Scientist: The target is a (2Fe-2S) ferredoxin domain-containing protein from Alphaproteobacteria: MSEKPIKRVKADWAEVVLVCRKCSKKLKGGFGENGDQKLAKALRRALGAKGAGRKAASGVIEVDCLDVCPKGAVVAVRASAPGDWAVVPRGATISAVIESLGLAER

The starting nanobody, numbered sequentially along its chain, is: QVQLVESGGGVVQPGRSLRLSCAASGFTDDGNEMGWYRQAPGKQRELVASIFIQGGGTYYADSVKGRFTISRDNSKNTMYLQMNSLKPEDTAVYYCAKYFISKSIGLYTVWGQGTQVTVSS

Predicted structure:
């Protein structure tokens, strides 16, 4: 009896951003014009990824603790540059986050 | 349609100050942020400072913290960049940008034409 094959599912993601879940929970928001958005939500809105799932151009994924644990900030990582982690302070403008992660348009 | 016009650039000696202005004209502002970028010859354009249109939260690049101050005058629909203690490394074309976030396309940016700042002795 052969084992089940590893199946494939296609996704349109060209980039992935990882966001520390624990950092985000500790801040209880902290982003967006009114300071009431978690970083991942603010990024999904800025990247046009909210509600799009695997059909978005970019994915934003909350992940378990990345073992930096900064005060008043959230760790984020652009997956295509996995050794270059950003410590994003509460209240950062979304343009600053996009620039810091190397996600800026031309 | 929104148009952005920068002014206040020029040639100054190191240690002097300049104040850039960005006047926005067009429709009622439904944007989230405005910011200043700069591009030196042979370099990529970089974010210098940005500000939320409401709430007033700001960001500064490390290279300008403590020297530059971004602000807005909502009554004049104008953003400013006060640049103190200017260094030759600040020489660049400075661009005003205004950001919008739409549900369908995400971040959308309107750019000004730029104003030259040259810091030399």
């Amino acid at each position: 009896m052969s084992e089940k094959p590893i199946k494939r599912v296609k996704a349109d993601w060209a980039e992935v951003v990882l966001v520390c879940r624990k950092c985000s929970k500790k801040l209880k928001g902290g982003f967006g014009e009114n300071g009431d958005q978690k970083l991942a939500k603010a990024l999904r809105r800025a990247l046009g990824a909210k509600g799009a799932g695997r059909k978005a151009a970019s994915g934003v994924i909350e992940v378990d603790c990345l073992d930096v644990c900064p005060k008043g900030a959230v760790v984020a990582v652009r997956a295509s540059a996995p050794g270059d982690w950003a410590v994003v302070p509460r209240g950062a403008t979304i343009s600053a986050v996009i620039e810091s992660l190397g996600l800026a348009e031309r | 349609q929104v148009q952005l016009v920068e002014s206040g650039g020029g040639v100054v000696q190191p240690g002097r100050s300049l104040r850039l202005s960005c006047a926005a004209s067009g429709f009622t502002d439904d944007g989230n942020e405005m910011g200043w970028y700069r591009q030196a010859p042979g370099k990529q354009r970089e974010l210098v400072a940005s500000i939320f249109i409401q709430g007033g939260g700001t960001y500064y690049a490390d290279s300008v913290k403590g020297r530059f101050t971004i602000s807005r005058d909502n009554s004049k629909n104008t953003m400013y960049l006060q640049m103190n203690s200017l260094k030759p490394e600040d020489t660049a074309v400075y661009y005003c940008a205004k950001y919008f976030i739409s549900k369908s396309i995400g971040l959308y940016t309107v750019w000004g034409q730029g104003t030259q700042v040259t810091v030399s002795s």

Colleague: Every structure and outcome here is computed rather than measured.

Scientist: Is the variant with N32D in CDR1 and S50Y in CDR2 worse at binding than the start?

Colleague: Yes, far worse in the prediction, with no reliable pose. Binder N32 only grazes target E33, while S50 hydrogen-bonds to target T93 and S95. Tyrosine may crowd that spot, though either edit could be responsible.

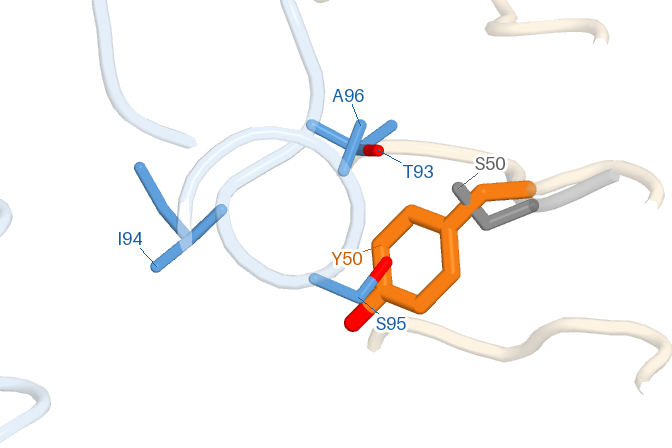
S50Y overlaid on the earlier pose near target T93 and S95, with the old side chain gray, the new orange and target residues blue. These views use one predicted model apiece and draw its polar contacts as dashes; only those that persist from model to model count as bonds in the text.

Scientist: Would L107F in CDR3 strengthen the grip?

Colleague: No, the predicted grip weakens sharply. Leucine rests against target A46, their backbones hydrogen-bonded. The phenylalanine variant cannot be placed confidently, so its contacts offer no explanation.

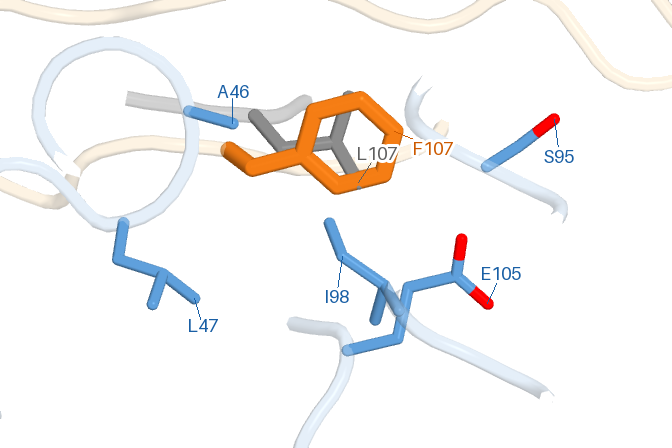
L107F near target A46, I98 and E105.

Scientist: Would binding be better or worse after T58S and Y59I in CDR2?

Colleague: Far worse, as modelled, and the pose is uncertain. Binder T58 just brushes target T93, whereas Y59 lies against target A96. Losing that ring may be the greater cost.

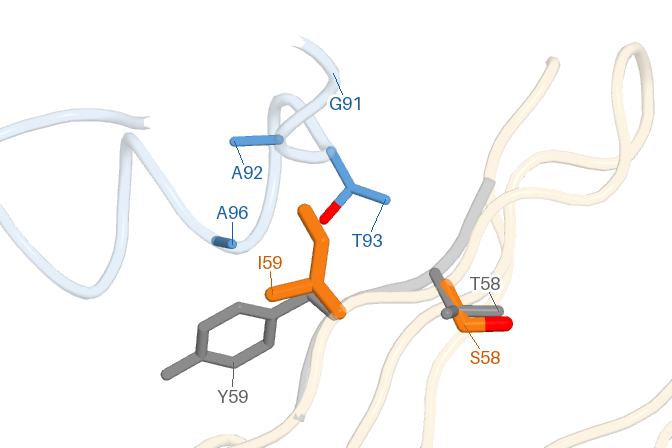
T58S and Y59I overlaid on the earlier pose near target T93 and A96.

Scientist: Is G57L in CDR2 worse than the running best?

Colleague: Yes, predicted binding is worse, without a dependable pose. Glycine skims target T93, and the loop may need its smallness or backbone freedom.

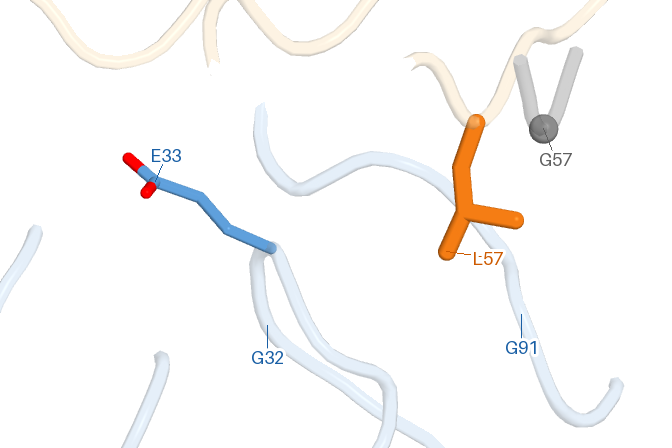
G57L near target G32, E33 and G91.

Scientist: Would I101Y in CDR3 tighten the hold?

Colleague: No, it loosens the modelled hold. Isoleucine packs against target R45; tyrosine meets target G48 instead, and binder F52 loses target A92. The larger ring may shift the fit.

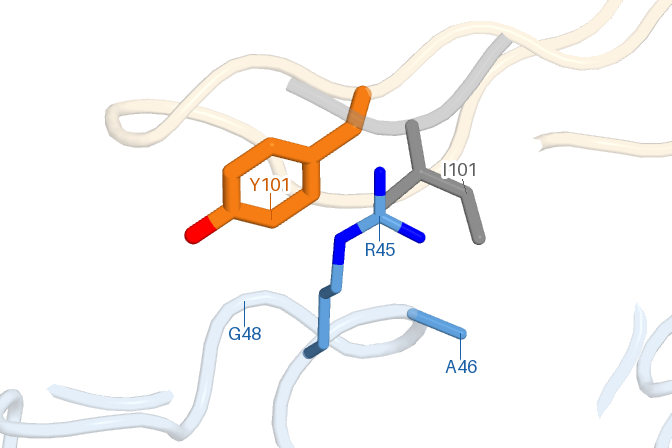
I101Y near target R45, A46 and G48.

Scientist: Better or worse after Q54Y in CDR2?

Colleague: Worse, the prediction says. Glutamine sits against target E33, and tyrosine leaves the pose unresolved. A bulky ring may suit this acidic loop poorly.

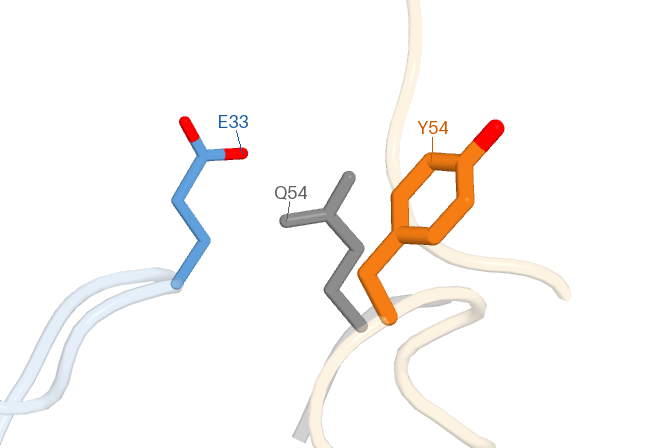
Q54Y beside target E33.

Scientist: Is Q54N, with T109R in CDR3, worse than the running best?

Colleague: No, it's predicted to be better, and both edits carry forward. Asparagine keeps the packing against target E33. Threonine has no steady contact, while arginine just reaches target E105 and R106. Attraction to that glutamate might help, but neither edit can take sole credit.

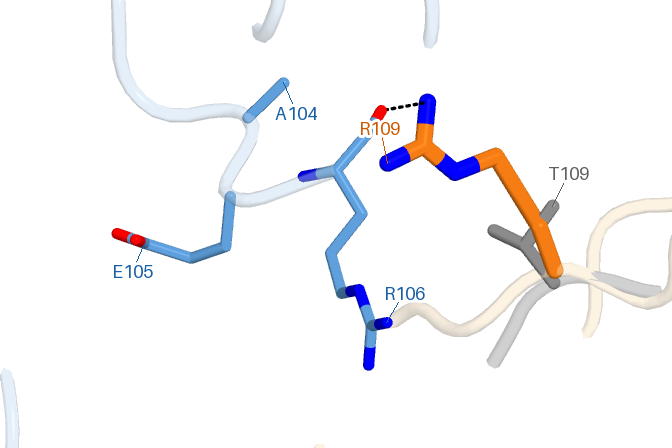
T109R near target A104, E105 and R106.

Scientist: Would Y99L in CDR3 strengthen binding?

Colleague: Yes, computed binding strengthens, making this the running best. Tyrosine contacts target S95, whereas leucine meets target I94, a natural hydrophobic partner. Binder N32 gains a hydrogen bond to target E33's backbone, and framework Y37 replaces binder S50 in bonding to target S95, suggesting that the interface resettles.

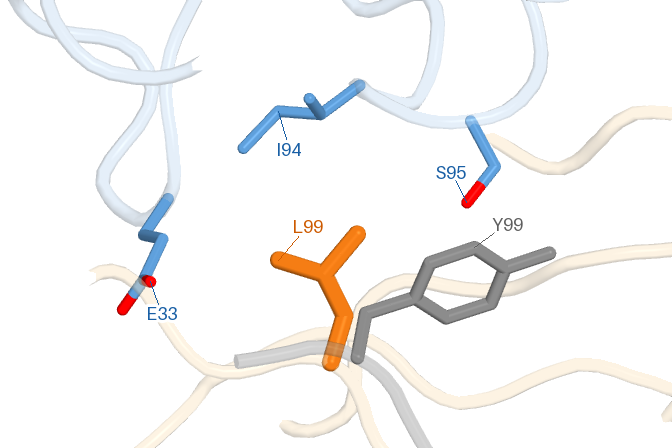
Y99L near target E33, I94 and S95.

Scientist: Would the nanobody bind better or worse after E33M in its CDR1?

Colleague: Far worse, by prediction, with no trustworthy pose. Binder E33 hydrogen-bonds to the backbone of target I94 and S95, and to that serine's side chain. Its carboxylate probably caps the start of this helix by accepting bonds from exposed amides, a job methionine is ill equipped for.

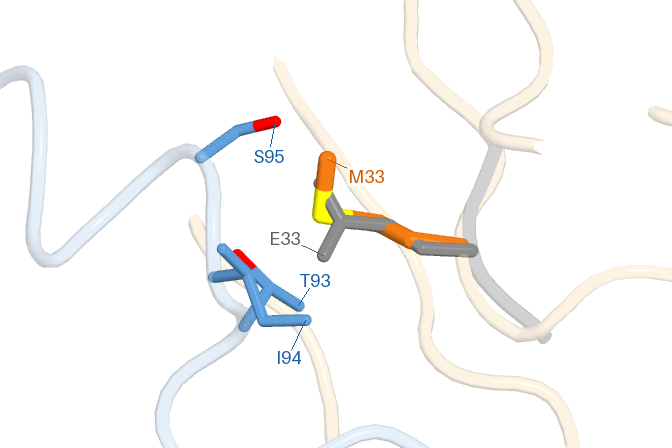
E33M overlaid on the earlier pose near target T93, I94 and S95.

Scientist: Is the L107T variant worse at binding?

Colleague: No, they're comparable as modelled, so leucine stays. Threonine gives up packing against target I98 and E105, but keeps the backbone bond to target A46 and adds another through its hydroxyl. The changes may offset each other.

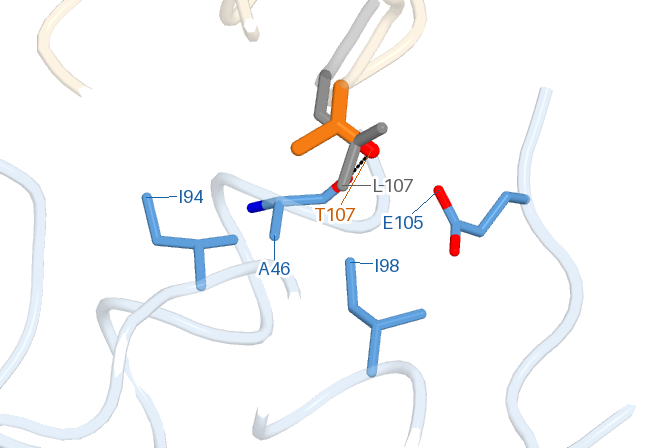
L107T near target A46, I98 and E105.

Scientist: Would E33W, with F52H in CDR2, improve the grip?

Colleague: No, the expected grip is much weaker and the placement unreliable. Tryptophan removes the carboxylate that bonds to target I94 and S95. Histidine puts a smaller, more polar ring where phenylalanine covers target G32, E33, A92 and T93. Either could hurt.

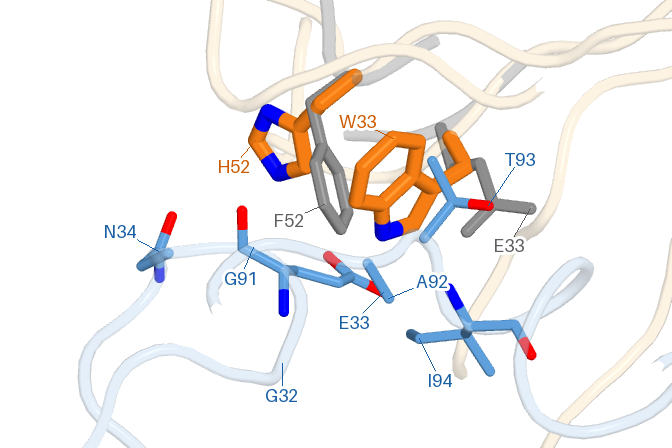
E33W and F52H overlaid on the earlier pose near target G32, E33, T93 and I94.

Scientist: Better or worse with I51L and G57E in CDR2?

Colleague: Predicted binding is far worse, with no settled pose. Both original residues lightly touch target T93, and the glycine also grazes target G91. Such faint contacts explain little, though G57L also suggests that glycine matters to the loop.

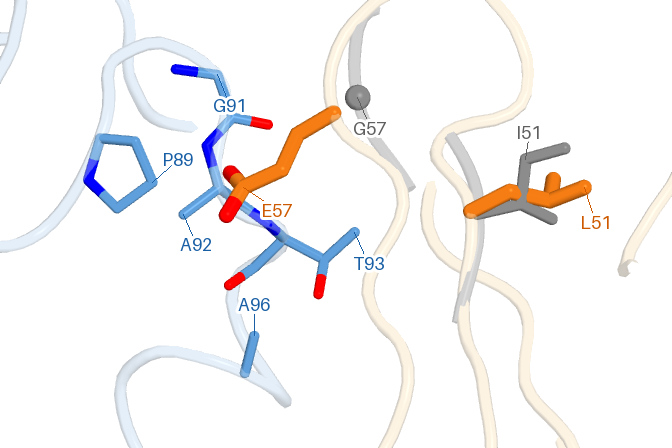
I51L and G57E overlaid on the earlier pose near target G91 and T93.

Scientist: Is Y59L with R109H worse than the running best?

Colleague: Yes, far worse as computed, and its pose is doubtful. Binder Y59 packs against target A96, while R109 now hydrogen-bonds to target S95 and forms a salt bridge with target E105. Leucine lacks the ring, and histidine lacks arginine's reach and dependable charge, so both may contribute.

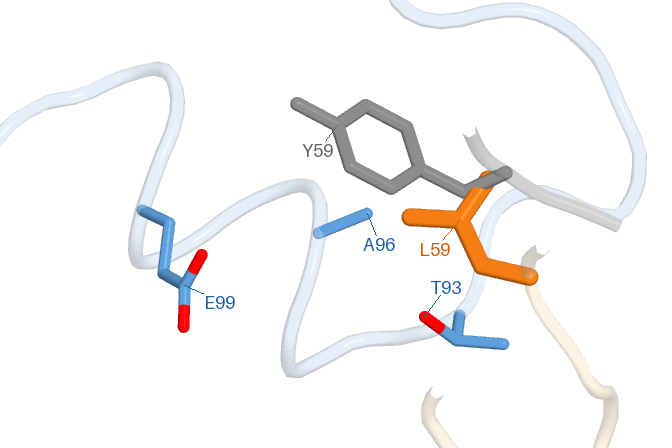
Y59L near target T93, A96 and E99.

Scientist: Would S50Q strengthen the hold?

Colleague: No, it greatly weakens the predicted hold, leaving no clear pose. Serine nestles against target T93 and hydrogen-bonds to it. Glutamine is polar too, so this result and the S50Y variant suggest a shortage of room.

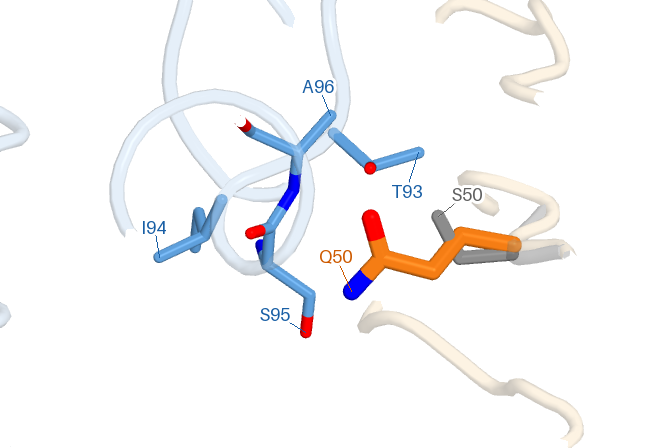
S50Q overlaid on the earlier pose near target T93 and S95.

Scientist: Would binding be better or worse after F52Y and I101Y?

Colleague: Worse, in the prediction. Binder Y52 keeps phenylalanine's packing and adds a hydrogen bond to target A92's backbone. But Y101 scarcely reaches target R45, where isoleucine packs against both target R45 and E33. Binder N32 and L107 also lose their bonds to the target backbone, so the losses may outweigh the gain.

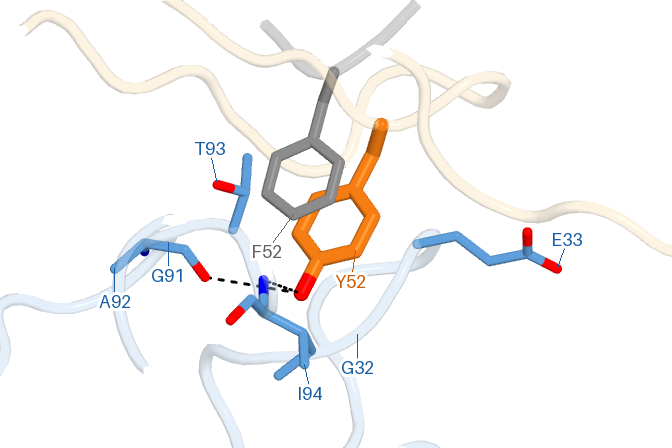
F52Y near target G32, E33, A92 and T93.

Scientist: Is N32I with I101Y worse at binding?

Colleague: No, predicted binding is comparable, and neither edit is kept. Binder I32 touches target E33 without asparagine's hydrogen bonds, and Y101 retains target R45 but loses target E33. Binder N54 and framework L47 gain hydrogen bonds while Y37 and L107 lose theirs. Tyrosine's cost here seems to depend on its neighbours.

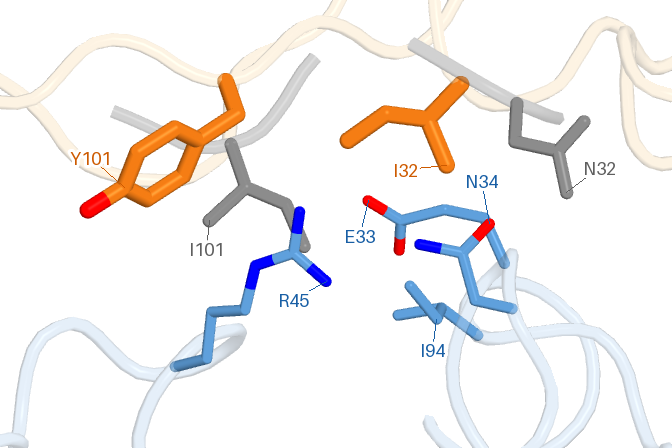
N32I and I101Y near target E33 and R45.

Scientist: Would E33R strengthen the binder's grip?

Colleague: No, the modelled grip is far weaker, with no convincing pose. Arginine is a positively charged hydrogen-bond donor, probably a poor match for the backbone amides of target I94 and S95 that glutamate engages.

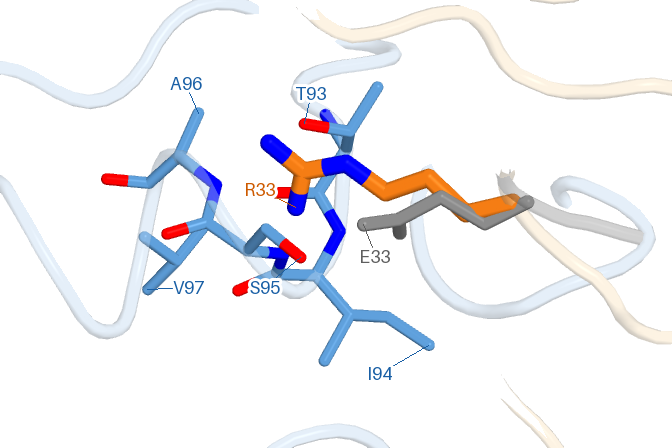
E33R overlaid on the earlier pose near target T93, I94 and S95.

Scientist: Better or worse after I101H?

Colleague: Worse, as predicted. Isoleucine's packing against target E33 and R45 dwindles to a glancing touch on the arginine. Binder N32 and Y37 each lose a hydrogen bond, although binder L47 and N54 each gain one. The polar ring seems to fill this space less well.

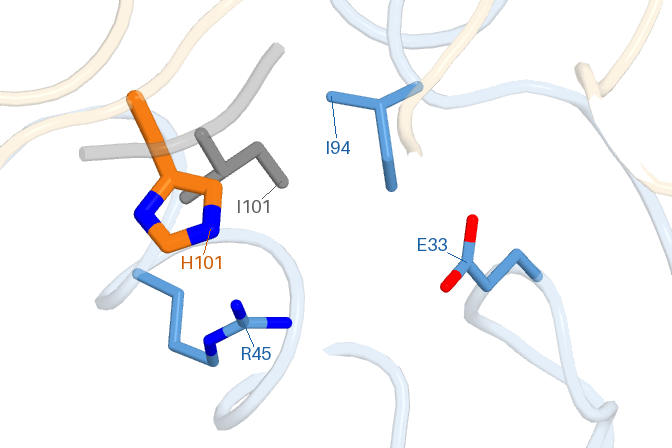
I101H near target E33, R45 and I94.

Scientist: Is L107F, made on the present running best, worse at binding?

Colleague: No, it's predicted to be better, and it is kept. Phenylalanine preserves leucine's contacts with target A46, I98 and E105, and adds target L47, L103 and A104, a hydrophobic patch suited to a broad ring. Binder R109 gains a salt bridge with target E99, though binder N32 and Y37 lose hydrogen bonds.

The same edit fares far worse on the starting design, which lacks Q54N, T109R and Y99L. One or more of those may seat the binder so that the ring fits.

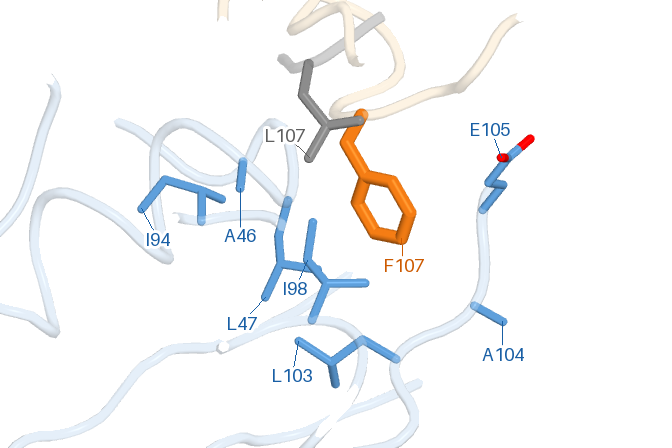
L107F near target A46, L47, I98, L103, A104 and E105.

Scientist: Which design is best overall?

Colleague: The one carrying Q54N, Y99L, L107F and T109R, with a confident modelled interface and far better predicted binding than the start: QVQLVESGGGVVQPGRSLRLSCAASGFTDDGNEMGWYRQAPGKQRELVASIFINGGGTYYADSVKGRFTISRDNSKNTMYLQMNSLKPEDTAVYYCAKLFISKSIGFYRVWGQGTQVTVSS

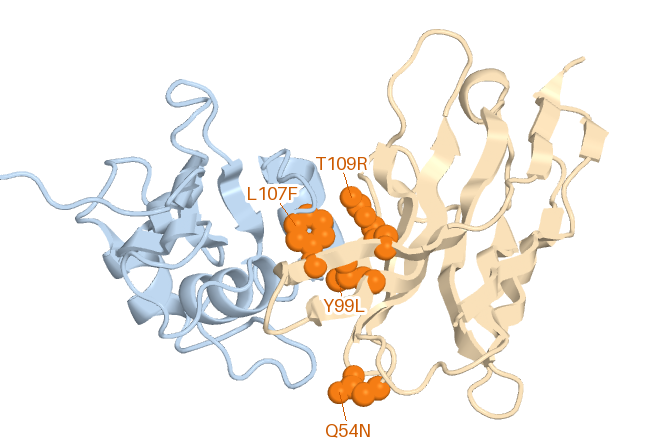
The final complex, with the target pale blue, the binder pale orange and side chains that differ from the start as orange spheres.

Scientist: What does this target want from a binder?

Colleague: Around target T93 to A96, the predictions favor glutamate at binder position 33 to bond with the start of the helix, a small serine at 50, and probably aromatic rings at 52 and 59. Binder N54 hydrogen-bonds to the target's E33 and N34 loop, while framework Y37 and L47 rest against target E99.

In CDR3 they favor leucine at 99 against target I94 and I98, isoleucine at 101 near target R45 and A46, and arginine at 109 pairing with target E99 and E105. In that setting, phenylalanine at 107 covers the hydrophobic patch while keeping the backbone bond to target A46.

They argue against replacing binder E33 or G57, enlarging S50, or putting tyrosine at 54, and usually against polar rings at 101. Some of these preferences rest on paired edits, and L107F shows that a side chain's predicted value can reverse as the rest of the binder changes.